# Designing a minibinder against 7,8-dihydroneopterin aldolase

The target is 7,8-dihydroneopterin aldolase from Bacteroidales.

Target sequence: MKTPFDTSIIINKARFHAYHGVMPQEQTVGNDYEVSIQIGYDFTHAMQTDDLSHTISYADVYQTISQEMQTPSKLIEHLAGRICKKLFDTYPNITKIDLNIIKKNPPMGADCEGAGVRVIMTNEQKTML

Starting binder: MSEAYEALLDYFRLQKETSRNKAHFERRIAYFIKNPREHFSKRFGVSKEEFDAIVDKALKEVQ

The predicted pose of the binder on its target:
Amino acid sequence: MKTPFDTSIIINKARFHAYHGVMPQEQTVGNDYEVSIQIGYDFTHAMQTDDLSHTISYADVYQTISQEMQTPSKLIEHLAGRICKKLFDTYPNITKIDLNIIKKNPPMGADCEGAGVRVIMTNEQKTML
Amino acid sequence: MSEAYEALLDYFRLQKETSRNKAHFERRIAYFIKNPREHFSKRFGVSKEEFDAIVDKALKEVQ
């Protein structure tokens, strides 16, 4: 069901240094990551009231992501699943998550600035985690 | 120092082995020196001067 407005909470290219990956060198030295997220959440009430209790704090979303980044996963696919599950569990009224995780300067045979994963998941789909 | 140097050398070897050519490897090293240095120094307890020295040593070893 759509709200009268299409509203989202956004963090764009949050930077982390973390120890995810299957390679031992990644687990000891780490890599830089960029995490972008768009979170579907109906904050139309806050648009009218200017009341913090009627929205989700961007800072709290960031802290949630930051905590998950501190625990290594071998696969960034698994990391993406962990982040989505944590956010849906913490904020039950989120309708959708569009999450993008990029490992910067990855140790792979391609000459690219980064490589990673993207997941788009609705609240109804969270049971598949 | 020895633990930090070995970790860095192992990391540079991985970066070299997975680079398409010398120019690609050099860009990866330039990025590493600028961006993750503070995290490496904190994790292994090395000063900036120690980090710079082991970087130079490791680069000579992998080339």

Nothing here was tested at the bench: all structures and all effects on binding are computed predictions.

## Round 1

The binder receives phenylalanine in place of Leu14, phenylalanine in place of Arg28 and leucine in place of Arg43. Leu14, in helix 1, rests against the target's Met23, Gln25 and Pro107. In helix 2, Arg28 hydrogen-bonds to the target backbone at Pro106 and Met108, while Arg43 does so at Gln27 and Thr28 and also touches Tyr19 and Thr28.

Predicted binding deteriorates. Phe14 keeps leucine's partners, but Phe28 only leans on target Asn105, and Leu43 only on Tyr19. Hydrocarbon side chains cannot donate hydrogen bonds, which may matter, though no single replacement can be blamed.

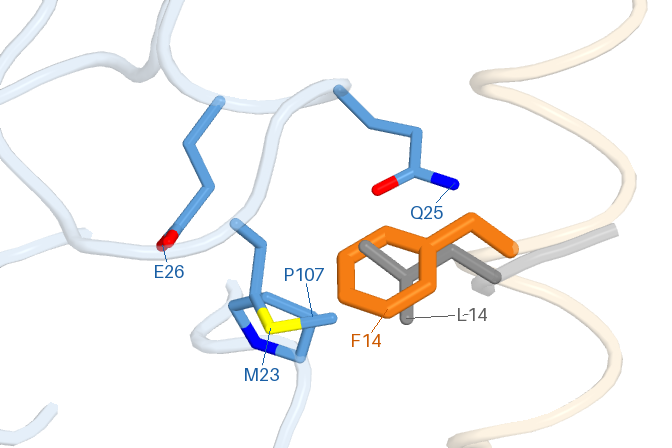
Phenylalanine in place of Leu14 beside target Met23, Gln25 and Pro107, with the old side chain gray, the new one orange and target residues blue. In every panel, a dashed line is a polar contact in that particular model; the text follows the consensus of the predictions, so the two can differ.

## Round 2

The starting binder now takes tyrosine in place of Leu14, methionine in place of Phe32 and lysine in place of Arg43. Phe32, in helix 2, lies against target Val29.

This variant shows a loss in predicted affinity. Tyr14 keeps the same neighbors and Lys43 preserves the backbone hydrogen bonds, but Lys43 stops packing on target Thr28 and Met32 scarcely reaches Val29. Thinner packing is one possible cause.

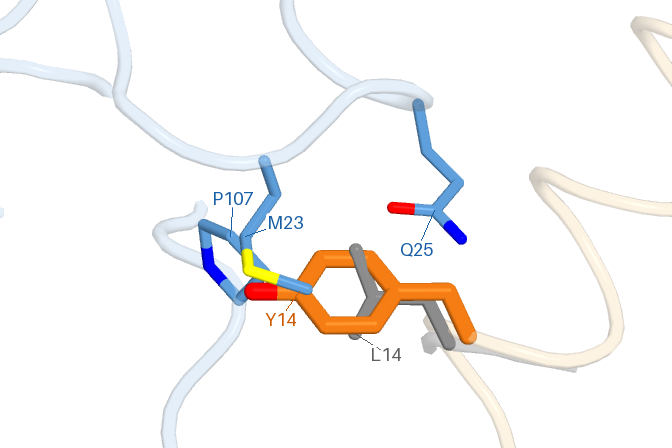
Tyrosine in place of Leu14, with target Met23, Gln25 and Pro107.

## Round 3

There is one replacement, lysine in place of Arg28, the residue that bonds to the target backbone at Pro106 and Met108.

The predicted effect on binding is favorable, and this becomes the best design so far. Lys28 gives up those bonds and settles against target Asn105. Meanwhile, binder Gln15 bonds to the backbone of Asn105, binder Thr18 forms a backbone-to-backbone hydrogen bond with Gly109, and binder Arg20 touches Gly109. The slimmer lysine may let this target loop fit the binder better while preserving the positive charge.

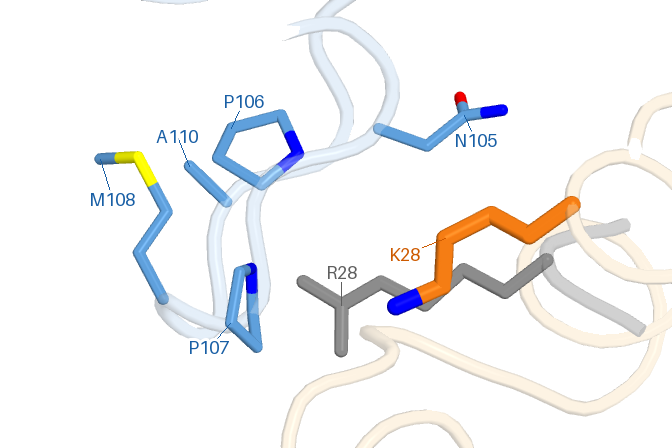
Lysine in place of Arg28, beside the target loop that includes Asn105, Pro106 and Met108.

## Round 4

The Lys28 design receives proline in place of Ser41, a helix 2 residue with no lasting target contact.

The replacement appears unfavorable to predicted binding. Pro41 also stays clear of the target. Binder Arg37 gains contact with target His17, but binder Arg43 loses its bond to the Thr28 backbone. Proline lacks the amide hydrogen that a helix uses, so it may disturb the nearby Arg43.

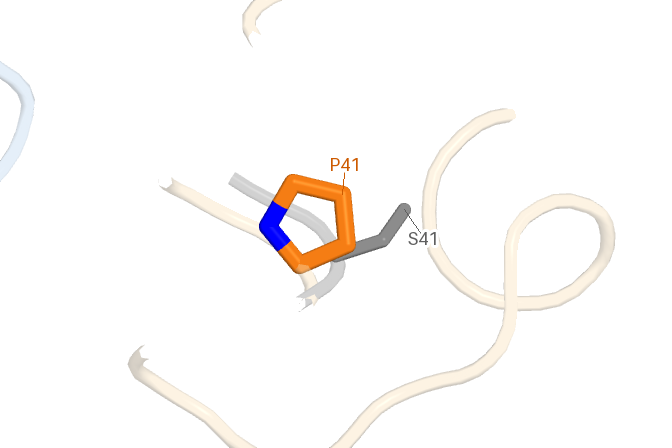
Proline in place of Ser41, with no target residue close enough to draw.

## Round 5

This round combines tyrosine in place of Leu14, arginine in place of Lys28 and methionine in place of Phe44. Leu14 and Lys28 touch the target around Pro107 and Asn105 respectively; Phe44, in helix 2, grazes target Thr28.

Computed binding deteriorates sharply. Tyr14 keeps leucine's partners and Met44 makes no steady contact. Arg28 recovers its backbone bonds, while binder Gln15 loses its bond to target Asn105. Undoing round 3 probably contributes, although the other replacements may add to the cost.

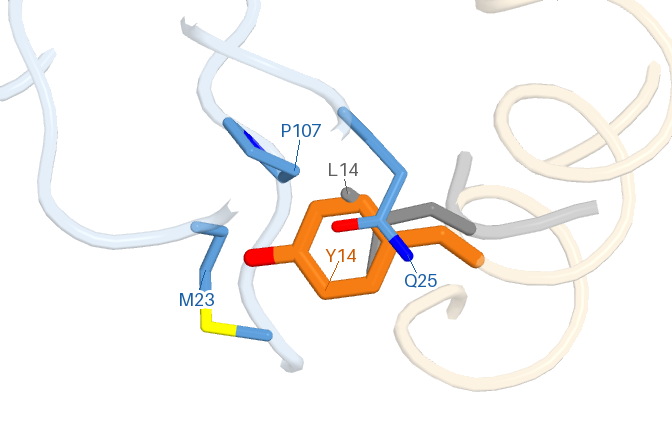
Tyrosine in place of Leu14, next to target Met23, Gln25 and Pro107.

## Round 6

The replacements are valine in place of Ala7, glutamine in place of His39 and glutamine in place of Arg43. Ala7, in helix 1, just brushes target Val29, and His39, in helix 2, sits against target His17. Arg43 touches Tyr19 and bonds to the backbone of Gln27 and Thr28.

The variant suffers a large loss in predicted affinity. It has no reliable modelled placement on the target, so its contacts cannot be read. Changing both His39 and Arg43 may loosen that end of helix 2.

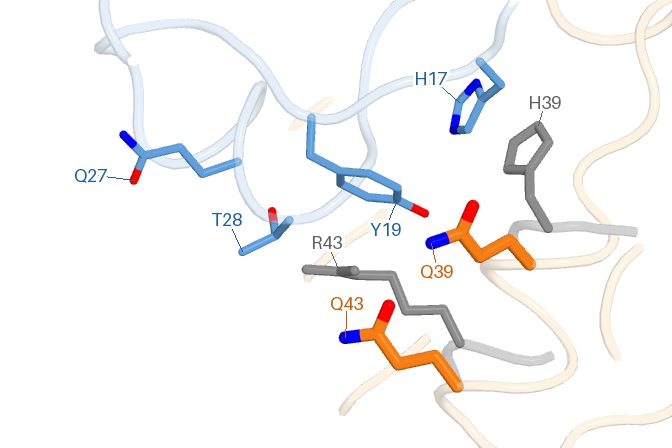
Glutamine in place of both Arg43 and His39, with target His17, Tyr19, Gln27 and Thr28.

## Round 7

Here the binder takes tyrosine in place of Leu14, isoleucine in place of Gln15 and arginine in place of His24. Leu14 touches target Met23, Gln25 and Pro107, and its neighbor Gln15 bonds to the Asn105 backbone. His24, in helix 2, lies against target Asp111.

The predicted effect is strongly unfavorable. Tyr14 and Arg24 add hydrogen bonds to the target backbone at Pro107 and Gly109. However, Ile15 trades the Asn105 bond for packing on Pro107, and binder Thr18 and Arg20 lose contacts. The new bonds may come at the expense of the loop's overall fit.

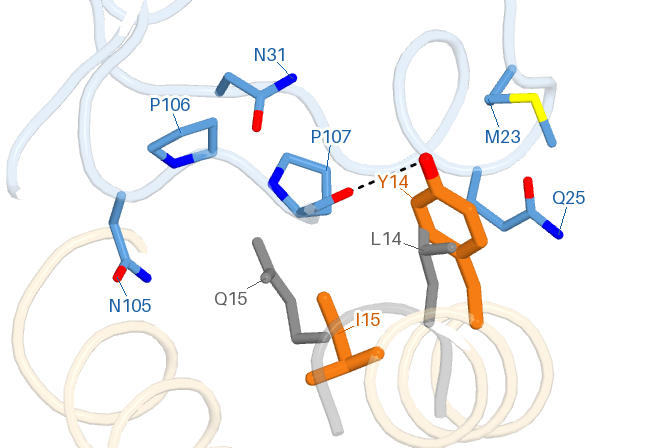
Tyrosine in place of Leu14 and isoleucine in place of Gln15, near target Met23, Gln25, Asn105 and Pro107.

## Round 8

The binder receives alanine in place of Ser19, which lies in the loop between helices 1 and 2 and has no steady target contact.

This seems unfavorable to binding in the prediction. Ala19 only skims target Met108, and binder Arg20 loses its contacts with Gly109 and Asp111. Serine's hydroxyl may help shape the binder's loop, positioning its neighbors indirectly.

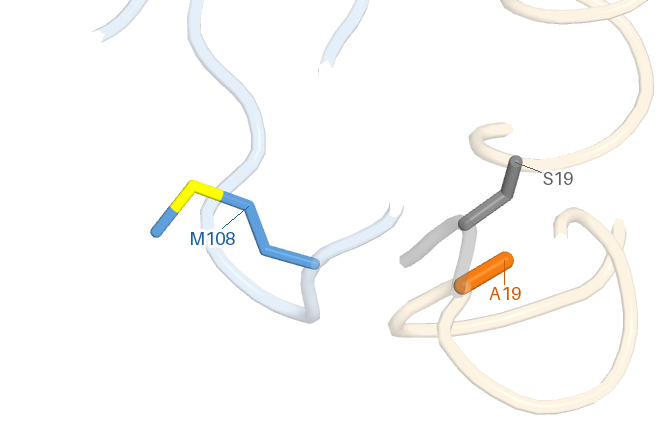
Alanine in place of Ser19, near target Met108.

## Round 9

This round brings phenylalanine in place of Leu14, asparagine in place of Thr18 and glutamine in place of His24. Thr18, in helix 1, touches target Pro107 and Met108 and pairs its backbone with Gly109. Leu14 shares Pro107, and His24 meets Asp111.

Predicted binding deteriorates greatly. Phe14 keeps its partners and Gln24 adds a bond to the target's Ala110 backbone, but Asn18 retains only Pro107. Threonine's branched shape and methyl group may suit this nonpolar stretch better than an amide, though that replacement is not isolated.

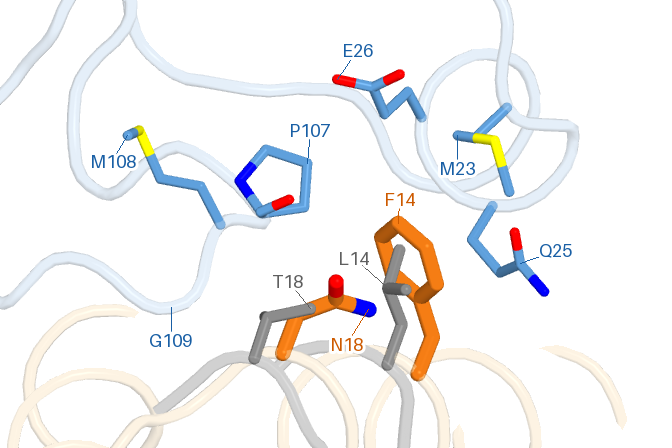
Phenylalanine in place of Leu14 and asparagine in place of Thr18, with target Met23, Gln25, Pro107, Met108 and Gly109.

## Round 10

The sole replacement is glutamate in place of Lys28, which rests on target Asn105.

The computed result is a large loss in affinity. Glu28 still touches Asn105 and even hydrogen-bonds to it, but binder Gln15 loses its bond there and binder Arg20 leaves Gly109. A negative charge is probably poorly suited to a site near backbone carbonyls and the target's acidic Asp32 and Asp111.

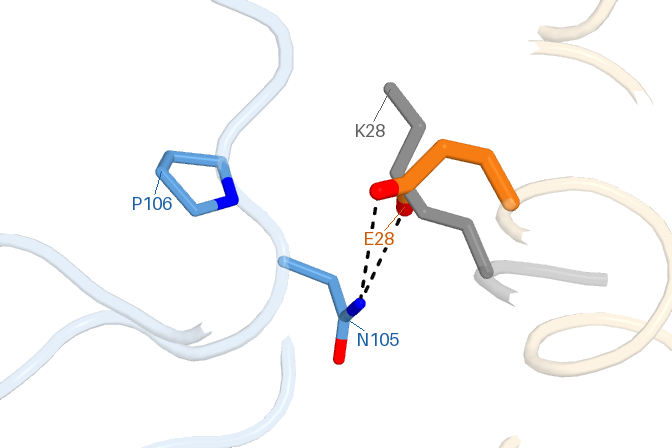
Glutamate in place of Lys28, with target Asn105 and Pro106.

## Round 11

The binder takes lysine in place of Glu17, valine in place of Arg20 and serine in place of Pro36. Arg20, in the connecting loop, touches target Gly109, Ala110 and Asp111. Neither Glu17 in helix 1 nor Pro36 in helix 2 makes steady contact.

The predicted effect is favorable, and all three replacements join Lys28 in the best design so far. Val20 keeps Ala110 and Asp111, Ser36 hydrogen-bonds to target Asp32, and Lys17 stays off the target. Serine supplies a donor that proline lacks, and compact valine has less flexibility to lose on binding than arginine. Either could help, but the credit cannot be divided.

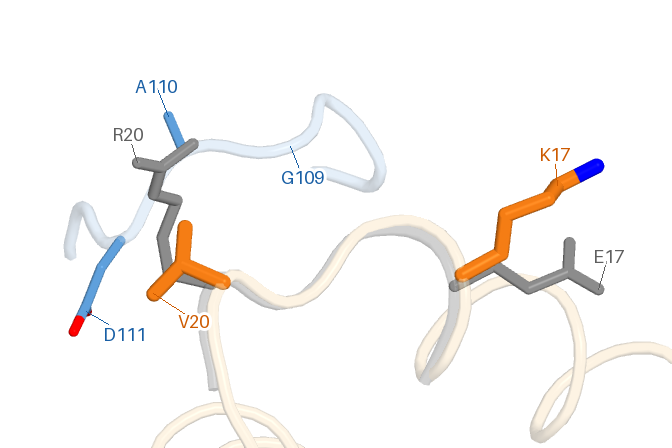
Valine in place of Arg20 and lysine in place of Glu17, with target Gly109, Ala110 and Asp111.

## Round 12

The updated design receives phenylalanine in place of Tyr5, a helix 1 residue without a steady target contact.

The change seems inconsequential for predicted binding and is not kept. Phe5 likewise stays off the target, so the missing hydroxyl probably had little to do there. A new bond from binder Ser36 to target His17 brings no evident benefit.

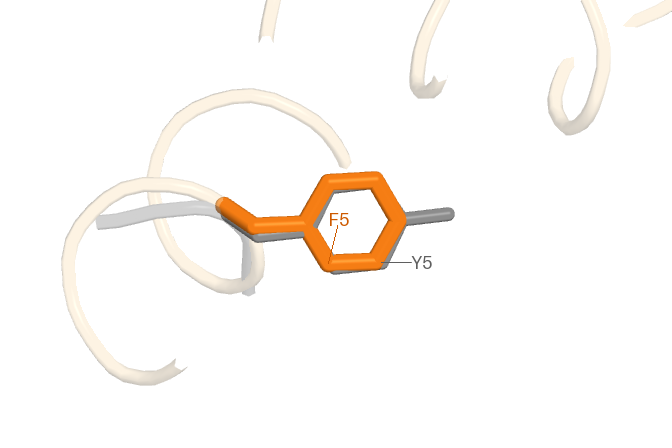
Phenylalanine in place of Tyr5, with no target residue within drawing range.

## Round 13

Leucine in place of Arg43 is now tried alone. The arginine lies on target Tyr19 and bonds to the backbone of Gln27 and Thr28.

Predicted binding deteriorates severely, and the binder no longer finds a trustworthy position. Leucine lacks arginine's reach, charge and hydrogen-bond donors, which suggests that Arg43 is an anchor. The same replacement accompanied a smaller loss in round 1, so its cost may depend on the surrounding sequence.

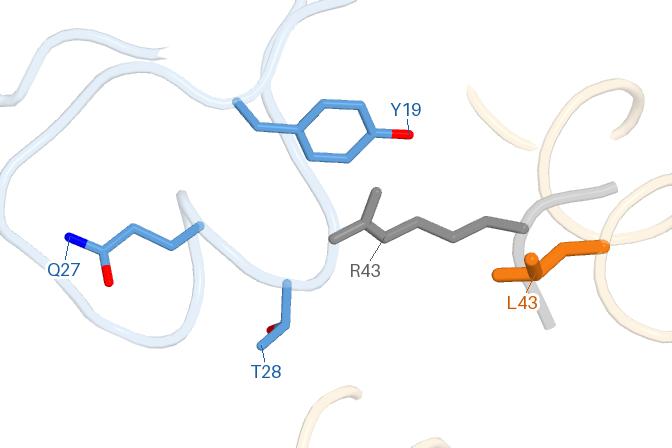
Leucine in place of Arg43, laid onto the earlier design's pose beside target Tyr19, Gln27 and Thr28.

## Round 14

The replacements are valine in place of Tyr11, tryptophan in place of Gln15 and phenylalanine in place of Arg27. Tyr11, in helix 1, covers target Gln25 and Val29, and Gln15 bonds to the Asn105 backbone. Arg27, in helix 2, forms a salt bridge with target Asp111.

The variant shows a steep loss in predicted affinity. The binder shifts: Val11 touches target Pro24, Gln25, Thr28 and Val29, Trp15 meets Gln25, and Phe27 meets Met108. Binder Leu14 leaves Met23 and Gln25. The new packing apparently cannot compensate for the lost polar links that may have fixed the orientation.

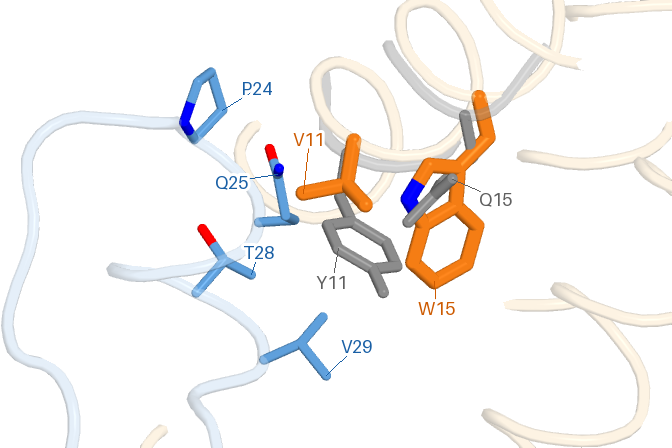
Valine in place of Tyr11 and tryptophan in place of Gln15, with the old binder laid onto the new pose near target Pro24, Gln25, Thr28 and Val29.

## Round 15

This round joins methionine in place of Leu14, tyrosine in place of Phe32 and glutamine in place of Arg43. Leu14 touches target Met23, Gln25 and Pro107, Phe32 touches Val29, and Arg43 holds Tyr19, Gln27 and Thr28.

The predicted effect is unfavorable. Met14 additionally reaches target Glu26, and Tyr32 stays on Val29, although binder Phe40 leaves it. Gln43 bonds to Tyr19 and the Thr28 backbone but misses Gln27. Shorter and uncharged, glutamine may be only a partial substitute for arginine.

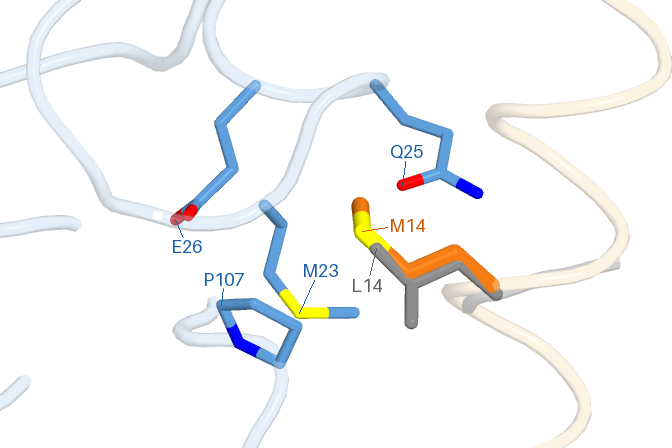
Methionine in place of Leu14, with target Met23, Gln25, Glu26 and Pro107.

## Round 16

The binder takes aspartate in place of Tyr11, tryptophan in place of Tyr31 and tyrosine in place of Arg43. Tyr31, in helix 2, lies across target strand residues Asp32 and Lys104. Tyr11 covers Gln25 and Val29, and Arg43 bonds to Gln27 and Thr28.

The combination appears highly unfavorable to predicted binding, and no dependable pose emerges. Losing Arg43 could be enough, and a charge beside nonpolar Val29 may add to the cost. Little can be concluded about Trp31 itself.

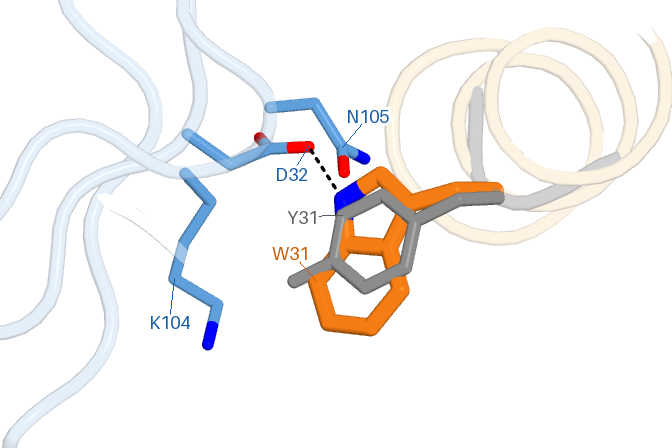
Tryptophan in place of Tyr31, with target Asp32, Lys104 and Asn105.

## Round 17

The replacement is glutamate in place of Asp56, which sits in helix 3 without steady target contact.

Predicted binding remains comparable, and Asp56 is retained. Glu56 also makes no lasting contact. Lengthening an acidic side chain away from the interface probably changes little that the target encounters.

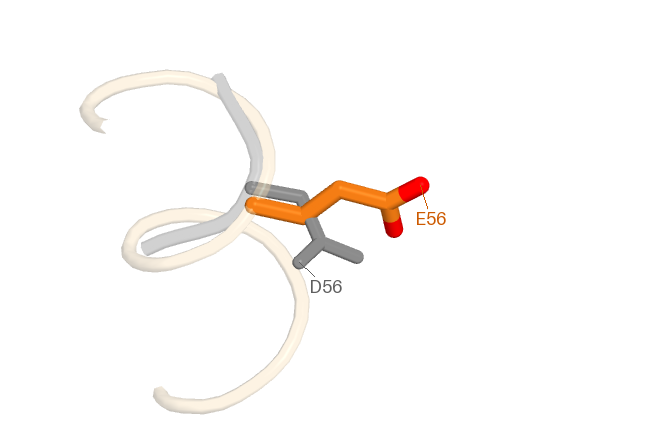
Glutamate in place of Asp56, with no target residue near enough to show.

## Round 18

Proline in place of Ser41 returns, now in the design from round 11. Ser41 still makes no steady target contact.

There is essentially no change in predicted affinity, and the replacement is not kept. Pro41 stays off the target, and binder Ser36 loses its bond to Asp32. Arg43 keeps its bonds this time, which may explain the difference from round 4.

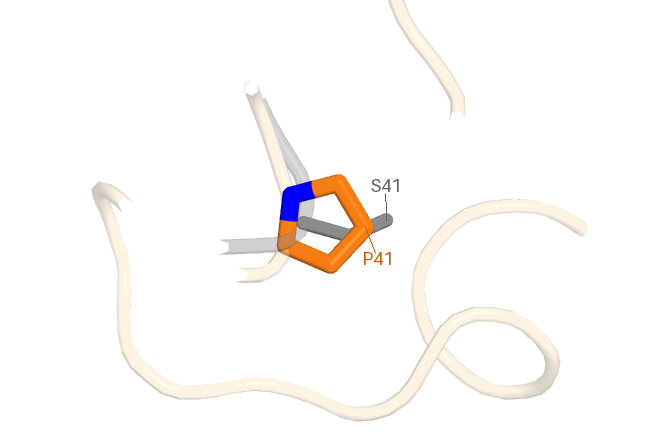
Proline in place of Ser41 in the later design, with no target residue close enough to draw.

## The final design

The best design overall comes from round 11 and carries Lys17, Val20, Lys28 and Ser36. It is predicted to bind far better than the starting binder, with a confidently modelled interface.

Final binder: MSEAYEALLDYFRLQKKTSVNKAHFERKIAYFIKNSREHFSKRFGVSKEEFDAIVDKALKEVQ

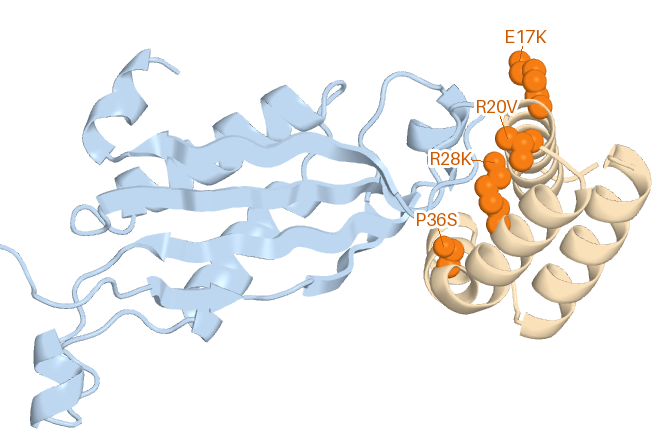
The whole final complex, with the target pale blue, the binder pale orange and the side chains that differ from the start as orange spheres.

## What this target wants from a binder

The predictions favor a close fit to the target loop from Asn105 to Asp111. At binder position 28, lysine is preferred to arginine and strongly to glutamate. Around it, the favored design has Gln15 and Thr18 bonding to the target backbone, Ser19 in the connecting loop, Val20 and His24 against Asp111, and positively charged Arg27 bridging to it.

They also favor a long, positive hydrogen-bond donor at binder position 43, where arginine reaches the backbone of target Gln27 and Thr28. Aromatic Tyr11, Phe32 and Phe40 surround target Val29, while Leu14 packs against Met23, Gln25 and Pro107. Along the target's strands, Tyr31 and the small donor Ser36 meet Asp32, and His39 meets His17. Support for many of these positions comes only from contacts or combined replacements.

The predictions argue most directly against leucine at binder position 43, glutamate at 28 and alanine at 19. Proline at 41 offers no predicted gain, nor does any combination with an aromatic ring at 14. Extra hydrogen bonds or packing are not favored when they displace the existing fit to the target's loop.